The target is an HTH cro/C1-type domain-containing protein from Bdellovibrio, or possibly one domain of it. The binder, an antibody Fv, meets a largely helical site where nonpolar side chains lie among charged ones.

Target: MRITGASQLAEEVRKIRKEQGITSEKLGQYADLSRYAVLNFENQKSDIKLSTLLKILKLCNIEIYIKVKSK

Starting design: VH: QVQLVESGPEMRKPGESLKISCKTSGYTFTDYAIAWVRQLPGKGLQWMGIIDPELDIKRYHPSVQGHVTMSTDSSLTTAYLQWSSLKASDTGIYYCARNLLPFSLGSAFESWGQGTLVTVSS VL: DIQLTQSPDSLAVSLGERATINCKSSQSVFNKRNQKNYLAWYQHKSGQPPKLLFFWASTRASGVSDRFSGSGSGTDFTLTIDNLQAEDVALYYCQHYFTLEINFGQGTKLEIK

A model of the two together, with the target as the first chain:
């Protein structure tokens, strides 16, 4: 999936989390965040550290790839 | 060759502390999570939890949450399982296992330690 | 969390015959994004660590005999052992990895009749 912005990424993370039956409380517990911090990220009401994002992605079984645009 | 070598058998009394180890080799330690799986007497396999050495993510099964601690030492490529106060009901065989897939927390387990027998009795 | 129930709890099968072990999950372990069932099967012999047989429900692990097959989807899964050999006597477990809390089934004991 091509990511076009922070809001779209946050929305996809929320969808994938819910599909796997992961509550915001449980995700927060394992990512060292409150449930409210998880919800604020998902709704793009606050920024999070890159390290925290990587934990969330890994907990949700999400891989990210970097592609350099070709000519 | 991927290898997981666990520490030897342990005999303890209730209330004593214990730390068992799982020394890994043959792969990049931080690329794969390590799970702990136990078999209590007369019981089946029970997943206890998983630890990611890359991001230090720890997930515990509710039945052992607060009773055990998982940790890793990446410089020694070793995972640990630790009790601060053992119970007789902790008697059993404890396996470490490596995730099948790198960079993931949810998978099957392809490589296993030989098991550590822990005996806790008065 | 997801409960896994195996059936039967034990079975006895004659050498050369087919053994069938079922695993049922309390909710689906199928991920529609990648079209995979998050289910594995293990063989556990006394004195040895568990051996992975299948992952993604039907993908054979390295070193597993063609006599074994894994099938099913969603909530219902089957491990089949054709042409049963004496070395197949073991406990068999299903395991899901769909949610953050991984579980094993209760196990199925396979014996020679």
């Amino acid at each position: 999936m091509r990511i076009t912005g922070a809001s779209q990424l946050a929305e996809e993370v929320r969808k994938i989390r819910k599909e796997q039956g992961i509550t915001s409380e449980k995700l927060g517990q394992y990512a060292d965040l409150s449930r409210y911090a998880v919800l604020n990220f998902e709704n793009q009401k606050s920024d999070i550290k890159l390290s925290t994002l990587l934990k969330i992605l890994k907990l949700c079984n999400i891989e990210i790839y970097i592609k350099v645009k070709s000519k | 060759q991927v290898q997981l070598v666990e520490s030897g058998p342990e005999m303890r009394k209730p209330g004593e502390s214990l730390k068992i180890s799982c020394k890994t080799s043959g792969y990049t330690f931080t690329d794969y999570a390590i799970a702990w799986v136990r078999q209590l007497p007369g019981k089946g396999l029970q997943w206890m939890g998983i630890i990611d050495p890359e991001l230090d993510i720890k997930r515990y099964h509710p039945s052992v949450q607060g009773h055990v601690t998982m940790s890793t030492d990446s410089s020694l490529t070793t995972a640990y399982l630790q009790w601060s106060s053992l119970k007789a009901s902790d008697t059993g065989i404890y396996y470490c296992a490596r995730n099948l897939l790198p960079f993931s927390l949810g998978s099957a387990f392809e490589s296993w330690g030989q098991g550590t027998l822990v005996t806790v009795s008065s | 969390d997801i409960q896994l129930t195996q059936s039967p709890d034990s079975l006895a099968v004659s050498l050369g015959e087919r053994a069938t072990i079922n695993c049922k999950s309390s909710q689906s372990v199928f991920n529609k994004r990648n079209q995979k069932n998050y289910l594995a099967w293990y063989q556990h012999k006394s004195g040895q660590p568990p051996k992975l047989l299948f992952f993604w429900a039907s993908t054979r692990a390295s070193g597993v005999s063609d006599r074994f097959s894994g099938s099913g989807s969603g909530t219902d899964f089957t491990l089949t052992i054709d042409n049963l050999q004496a070395e197949d006597v073991a406990l068999y477990y299903c395991q899901h990895y769909f949610t953050l809390e991984i579980n094993f089934g209760q196990g199925t004991k396979l014996e020679i009749k």

All structures and outcomes here are a model's predictions, unverified by measurement. Numbering is sequential along each chain, and binder residues are marked VH or VL. Each step is compared with the reference, the best design so far.

## Step 1: VH 55 and 57

What do VH L55Y and I57T do? VH Leu55 packs against target Leu54, Lys55 and Lys58, and VH Ile57 against target Lys55, Lys58 and Leu59.

Result: Predicted affinity decreases, and no reliable pose emerges. Two more polar side chains may suit this nonpolar patch poorly.

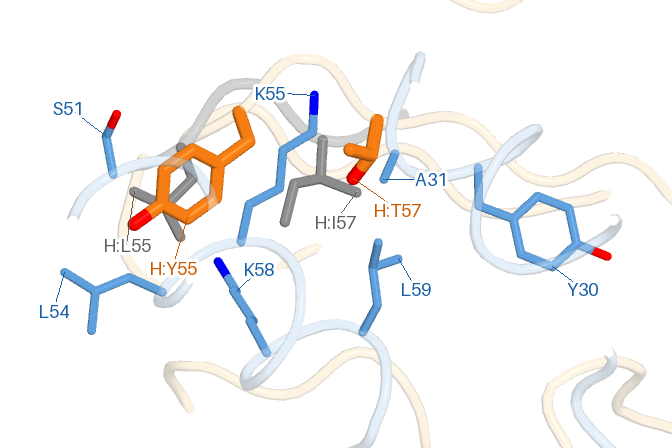
VH L55Y and I57T near target Leu54, Lys55, Lys58 and Leu59, with old side chains gray, new ones orange and target residues blue. Here and below, any dashes link polar atoms that lie close in one sampled model; the text follows the consensus of the predictions, so the two can differ.

## Step 2: VL 98

VL Phe98 rests on target Gln20. Does adding a hydroxyl with F98Y matter?

Result: Predicted affinity is about unchanged, so the reference stays. The tyrosine only grazes target Glu19. VL Glu101 gains a hydrogen bond to target Tyr30 while VL Leu100 leaves target Lys26, changes that may cancel.

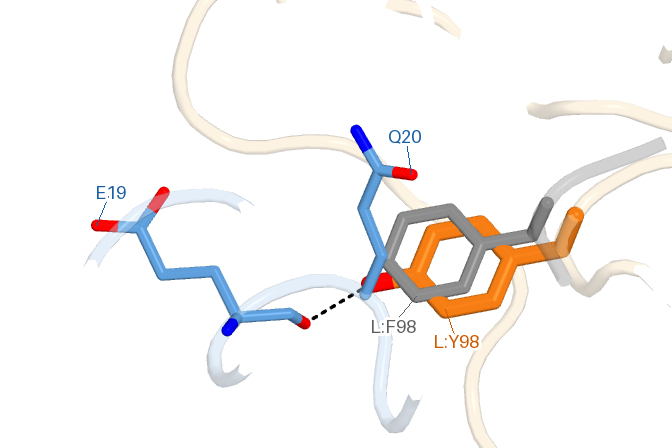
VL F98Y near target Glu19 and Gln20.

## Step 3: VH 55 and 59

VH Arg59 lies against target Tyr30 and Leu59. What if VH R59D reverses its charge while L55F enlarges VH Leu55?

Result: The pair is computed to be unfavorable, with an uncertain pose. Aspartate may be too short to preserve arginine's packing.

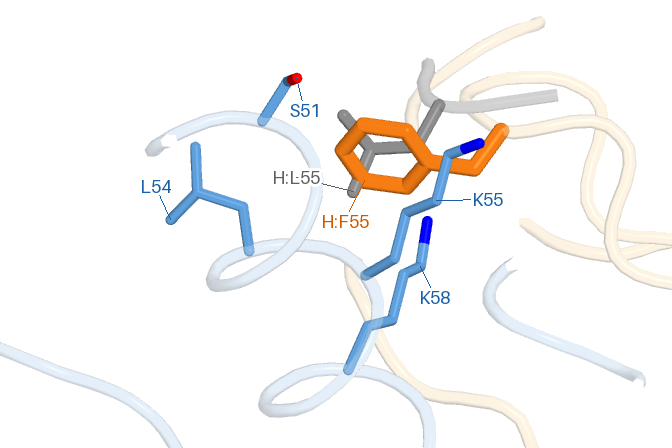
VH L55F near target Leu54, Lys55 and Lys58.

## Step 4: VL 100 and 101

VL Leu100 contacts target Ile22, Lys26, Tyr30 and Leu59, and VL Glu101 forms a salt bridge with target Lys26. How do L100R and E101Y fare?

Result: They are predicted to weaken binding greatly, leaving no dependable pose. Putting a positive charge among nonpolar groups while removing the lysine's partner is probably costly.

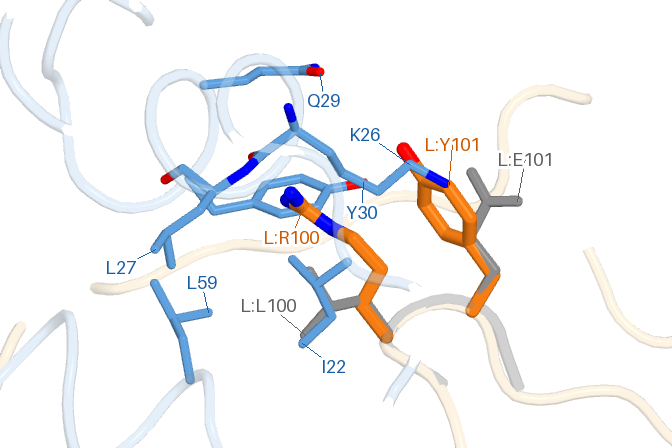
VL L100R and E101Y, overlaid on the earlier pose, near target Ile22, Lys26, Tyr30 and Leu59.

## Step 5: VH 55, 57 and 59

These positions together cover target Tyr30, Leu54, Lys55, Lys58 and Leu59. What follows from the conservative edits VH L55I, I57V and R59K?

Result: Predicted affinity decreases sharply, and the pose is unresolved. The chemistry is similar, so shape and reach likely matter.

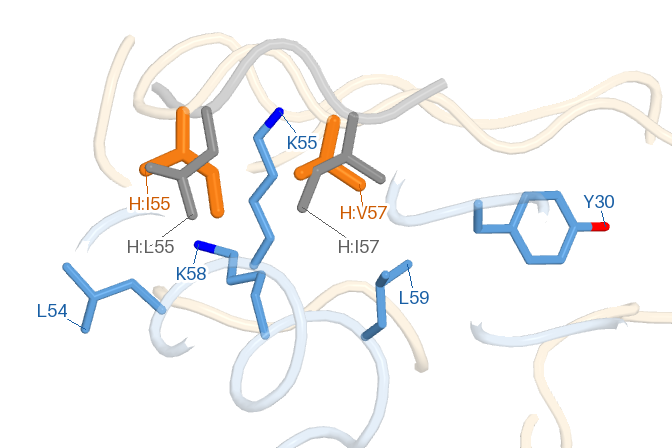
VH L55I and I57V near target Tyr30, Leu54, Lys55, Lys58 and Leu59.

## Step 6: VH 105 and VL 33

VH Leu105 touches target Lys58 and Leu59. VL Arg33 forms salt bridges with target Glu12 and Glu19 and leans on Ile16. What do VH L105I and VL R33L bring?

Result: The pair is expected to enhance affinity and becomes the reference. VH Ile105 keeps target Leu59, and VL Leu33 packs against target Ile16 and Glu19. Nonpolar contact may outweigh salt bridges that compete with water, though neither edit is isolated.

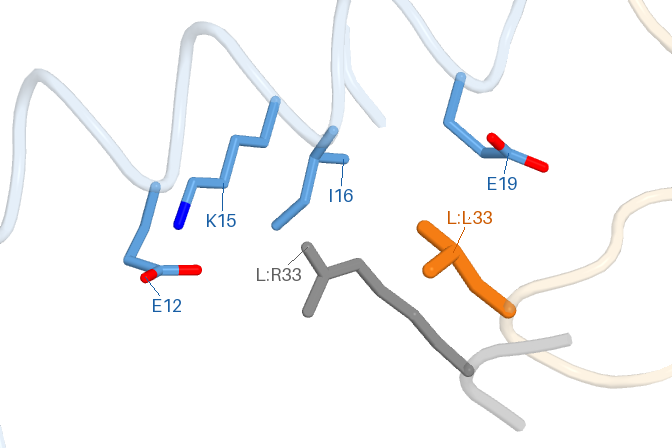
VL R33L near target Glu12, Ile16 and Glu19.

## Step 7: VH 55 and 104, VL 98

VH Ser104 hydrogen-bonds to target Asn61, VH Leu55 covers target Leu54, Lys55 and Lys58, and VL Phe98 meets target Gln20. How do VH L55F, VH S104N and VL F98E compare?

Result: The variant is inferior by the score. VH Phe55 keeps leucine's partners, but VH Asn104 loses the hydrogen bond and VL Glu98 makes no lasting contact, which may explain the decline.

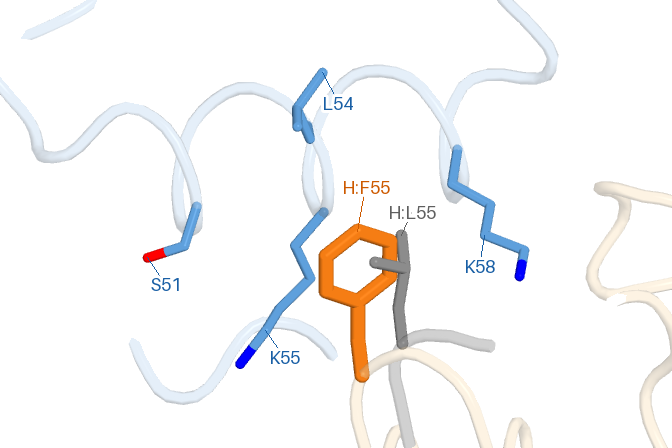
VH L55F near target Leu54, Lys55 and Lys58.

## Step 8: VH 52, VL 33 and 100

VH Asp52 pairs with target Lys58, VL Leu33 covers target Ile16 and Glu19, and VL Leu100 sits between target Ile22 and Tyr30. What happens with VH D52S, VL L33P and VL L100D?

Result: A large loss of affinity is predicted, with no trustworthy pose. Removing a salt bridge, constraining a loop and burying a charge could each contribute.

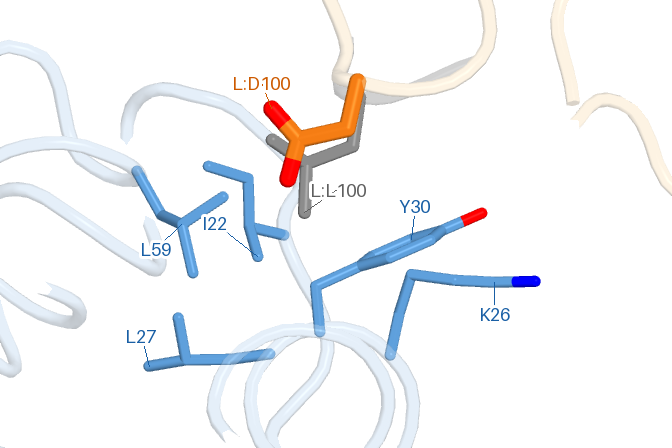
VL L100D, overlaid on the earlier pose, near target Ile22, Leu27, Tyr30 and Leu59.

## Step 9: VL 33

What does VL L33H alone do where leucine meets target Ile16 and Glu19?

Result: It is predicted to weaken binding. Histidine hydrogen-bonds to target Glu19, and VL Lys32 gains a salt bridge there, but the packing on target Ile16 disappears. The polar gains apparently do not compensate.

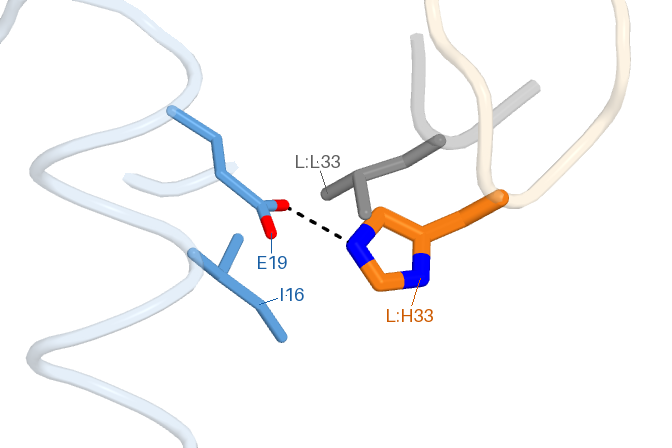
VL L33H near target Ile16 and Glu19.

## Step 10: VH 57 and VL 33

VH Ile57 now touches target Lys55 and Leu59, while VL Leu33 holds target Ile16 and Glu19. What comes of VH I57A with VL L33I?

Result: The pair is computed to be strongly unfavorable, and its pose is uncertain. Alanine may leave a gap, and isoleucine's branching may fit differently.

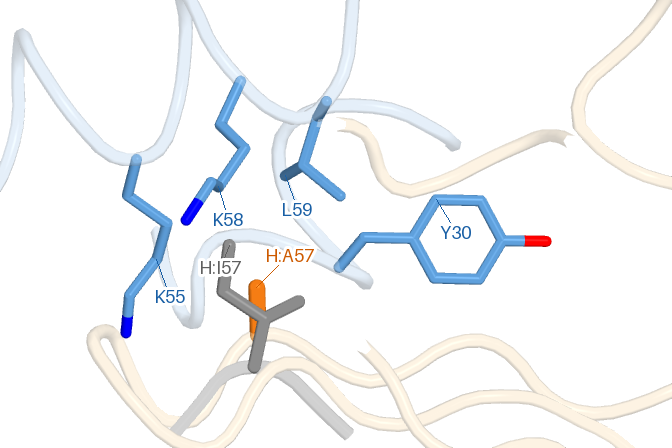
VH I57A near target Tyr30, Lys55, Lys58 and Leu59.

## Step 11: VL 33

How does VL L33D change the contact with target Ile16 and Glu19?

Result: It is expected to reduce affinity greatly, and no reliable pose is found. Aspartate probably loses the nonpolar packing and repels the target's glutamate.

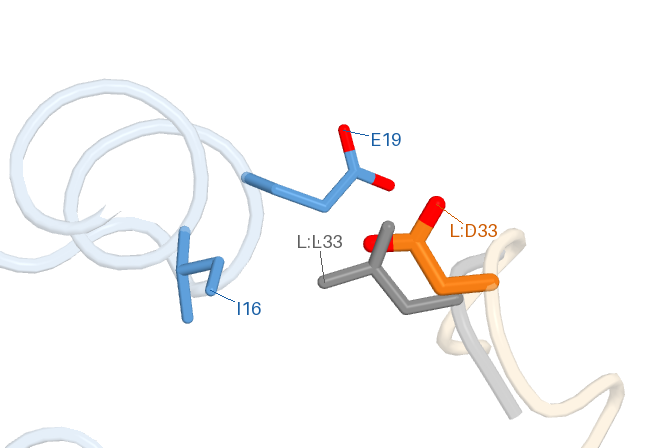
VL L33D, overlaid on the earlier pose, near target Ile16 and Glu19.

## Step 12: VH 59, VL 98 and 101

VH Arg59 contacts target Tyr30, VL Phe98 target Gln20, and VL Glu101 target Lys26. What is the effect of VH R59V, VL F98L and VL E101F?

Result: Predicted affinity decreases. Valine retains target Tyr30, but leucine only brushes target Gln20, and phenylalanine replaces the salt bridge with packing. Contacts also vanish at VH Ile105, VL Leu33 and VL Leu100, suggesting a looser fit.

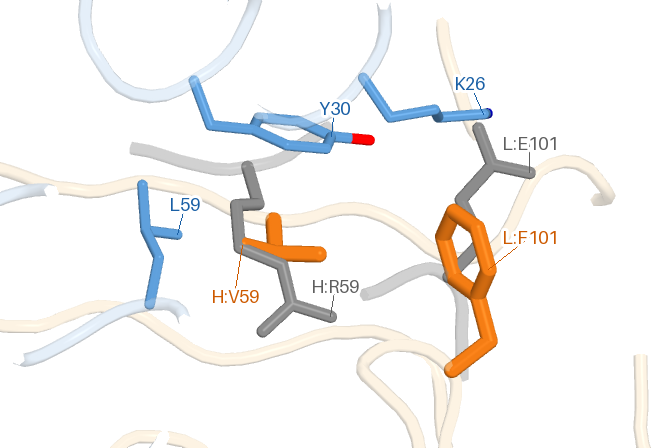
VH R59V and VL E101F near target Lys26, Tyr30 and Leu59.

## Step 13: VH 103 and 105, VL 33

VH Phe103 skims target Lys58, VH Ile105 meets target Leu59, and VL Leu33 covers target Ile16 and Glu19. How do VH F103G, VH I105L and VL L33Y perform?

Result: They are inferior by the score. VH Leu105 regains target Lys58, while VL Tyr33 keeps only target Ile16 and VL Lys32 pairs with Glu19. The contacts offer no clear explanation.

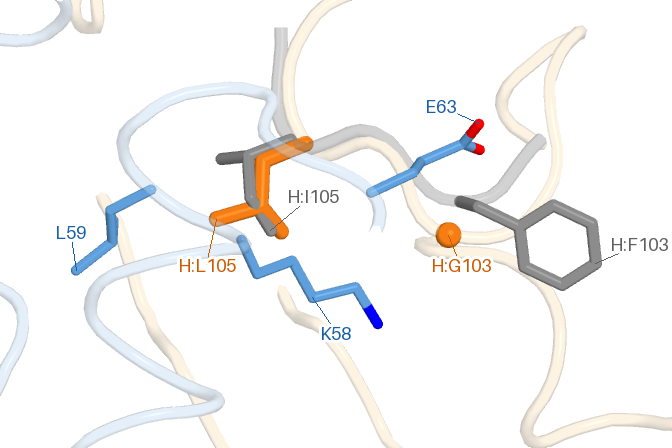
VH I105L and F103G near target Lys58, Leu59 and Glu63.

## Step 14: VL 99

VL Thr99 makes only slight contact with target Gln20. What does T99N do?

Result: It is predicted to strengthen binding greatly and joins the reference. Asparagine hydrogen-bonds to the backbone and side chain of target Thr23 and packs against Thr23 and Lys26. VL Asn31, Lys32 and Phe98 gain contacts with target Gln20, Glu19 and Gly21, respectively. The amide likely anchors the binder to this target loop.

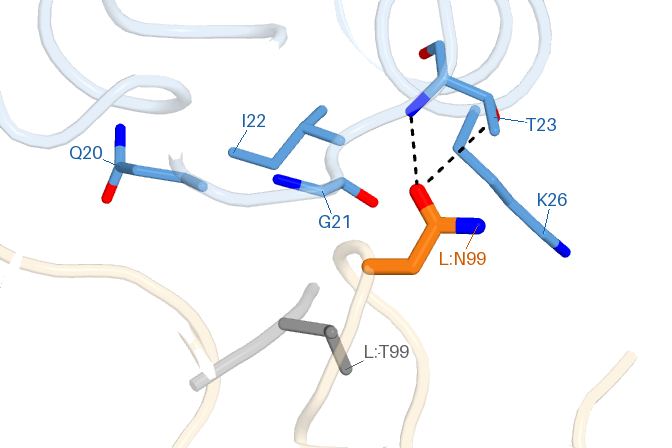
VL T99N near target Gln20, Gly21, Thr23 and Lys26.

## Step 15: VH 31 and 103, VL 34

VH Asp31 and VL Asn34 lack stable target contacts, and VH Phe103 grazes target Lys58 and Glu63. What about VH D31S, VH F103G and VL N34Y?

Result: Predicted affinity increases, and all three are carried forward. VL Tyr34 reaches target Asn61, while the VH edits add no contacts. The ring's packing may help, but its share is not isolated.

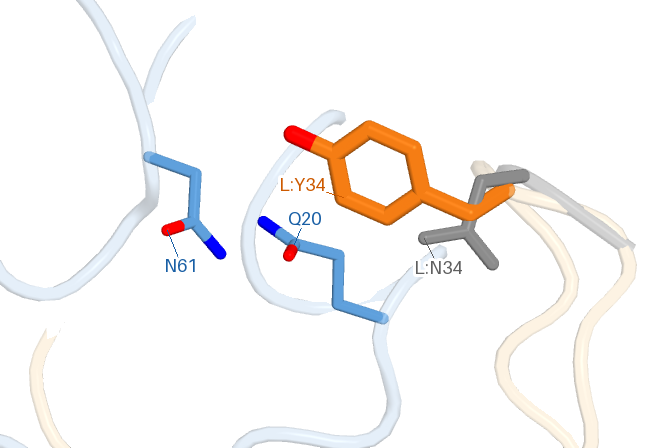
VL N34Y near target Gln20 and Asn61.

## Step 16: VH 57 and 105, VL 99

VH Ile57 and Ile105 both contact target Tyr30 and Leu59, and VL Asn99 bonds to target Thr23. Where do VH I57L, VH I105D and VL N99I lead?

Result: They are computed to be highly unfavorable. Both VH positions leave target Tyr30, and VH Asp105 trades target Leu59 for a hydrogen bond to Asn61. VL Ile99 touches target Gly21 but loses the Thr23 bonds. Lost packing and anchoring probably both count.

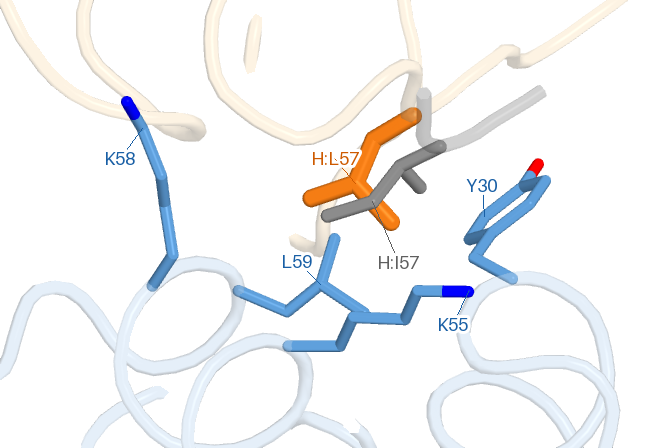
VH I57L near target Tyr30, Lys55, Lys58 and Leu59.

## Step 17: VH 56

VH Asp56 has marginal contact with target Lys55. Does D56N make a difference?

Result: Predicted affinity is essentially the same, and the reference stands. Asparagine makes no persistent contact, so this charge appears to matter little.

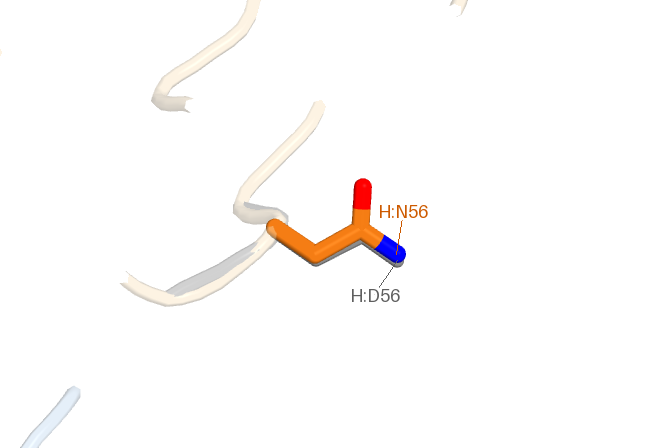
VH D56N, with no target residue close enough to draw.

## What the target wants

The best design comes from step 15 and carries VH D31S, F103G and L105I with VL R33L, N34Y and T99N. Its predicted affinity is far above that of the start, and its interface is modelled with confidence.

Final design: VH: QVQLVESGPEMRKPGESLKISCKTSGYTFTSYAIAWVRQLPGKGLQWMGIIDPELDIKRYHPSVQGHVTMSTDSSLTTAYLQWSSLKASDTGIYYCARNLLPGSIGSAFESWGQGTLVTVSS VL: DIQLTQSPDSLAVSLGERATINCKSSQSVFNKLYQKNYLAWYQHKSGQPPKLLFFWASTRASGVSDRFSGSGSGTDFTLTIDNLQAEDVALYYCQHYFNLEINFGQGTKLEIK

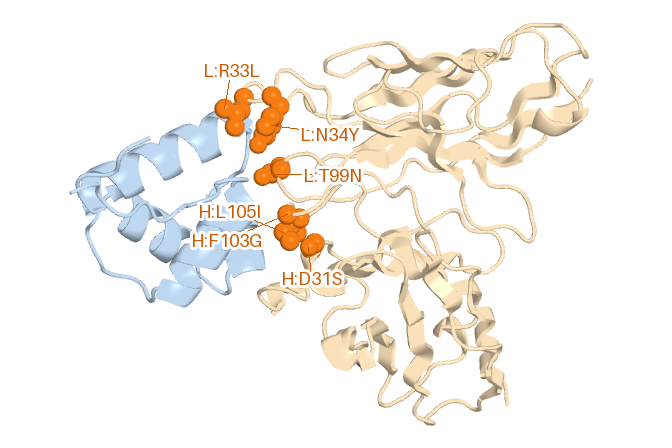
The final complex, target pale blue and binder pale orange, with side chains that differ from the start as orange spheres.

The predictions favor aliphatic cover over target Tyr30 and Leu59, supplied by VH Ile57, VH Ile105 and VL Leu100, with VH Leu55 on target Leu54. VH Arg59 adds packing on target Tyr30 and a hydrogen bond to Gln29. Acidic side chains meet the target's lysines: VH Asp52 and Glu54 at Lys58, and VL Asp1 and Glu101 around Lys26.

The clearest single preference is asparagine at VL 99, bonded to target Thr23. At VL 33, beside target Glu19, leucine is favored over histidine and especially aspartate, and tyrosine at VL 34 may add useful contact with target Asn61.

The predictions discourage charges at VL 100 or VH 105, smaller side chains at VH 57, and reshaping VH 55, 57 and 59 together, though these cautions rest on combined edits.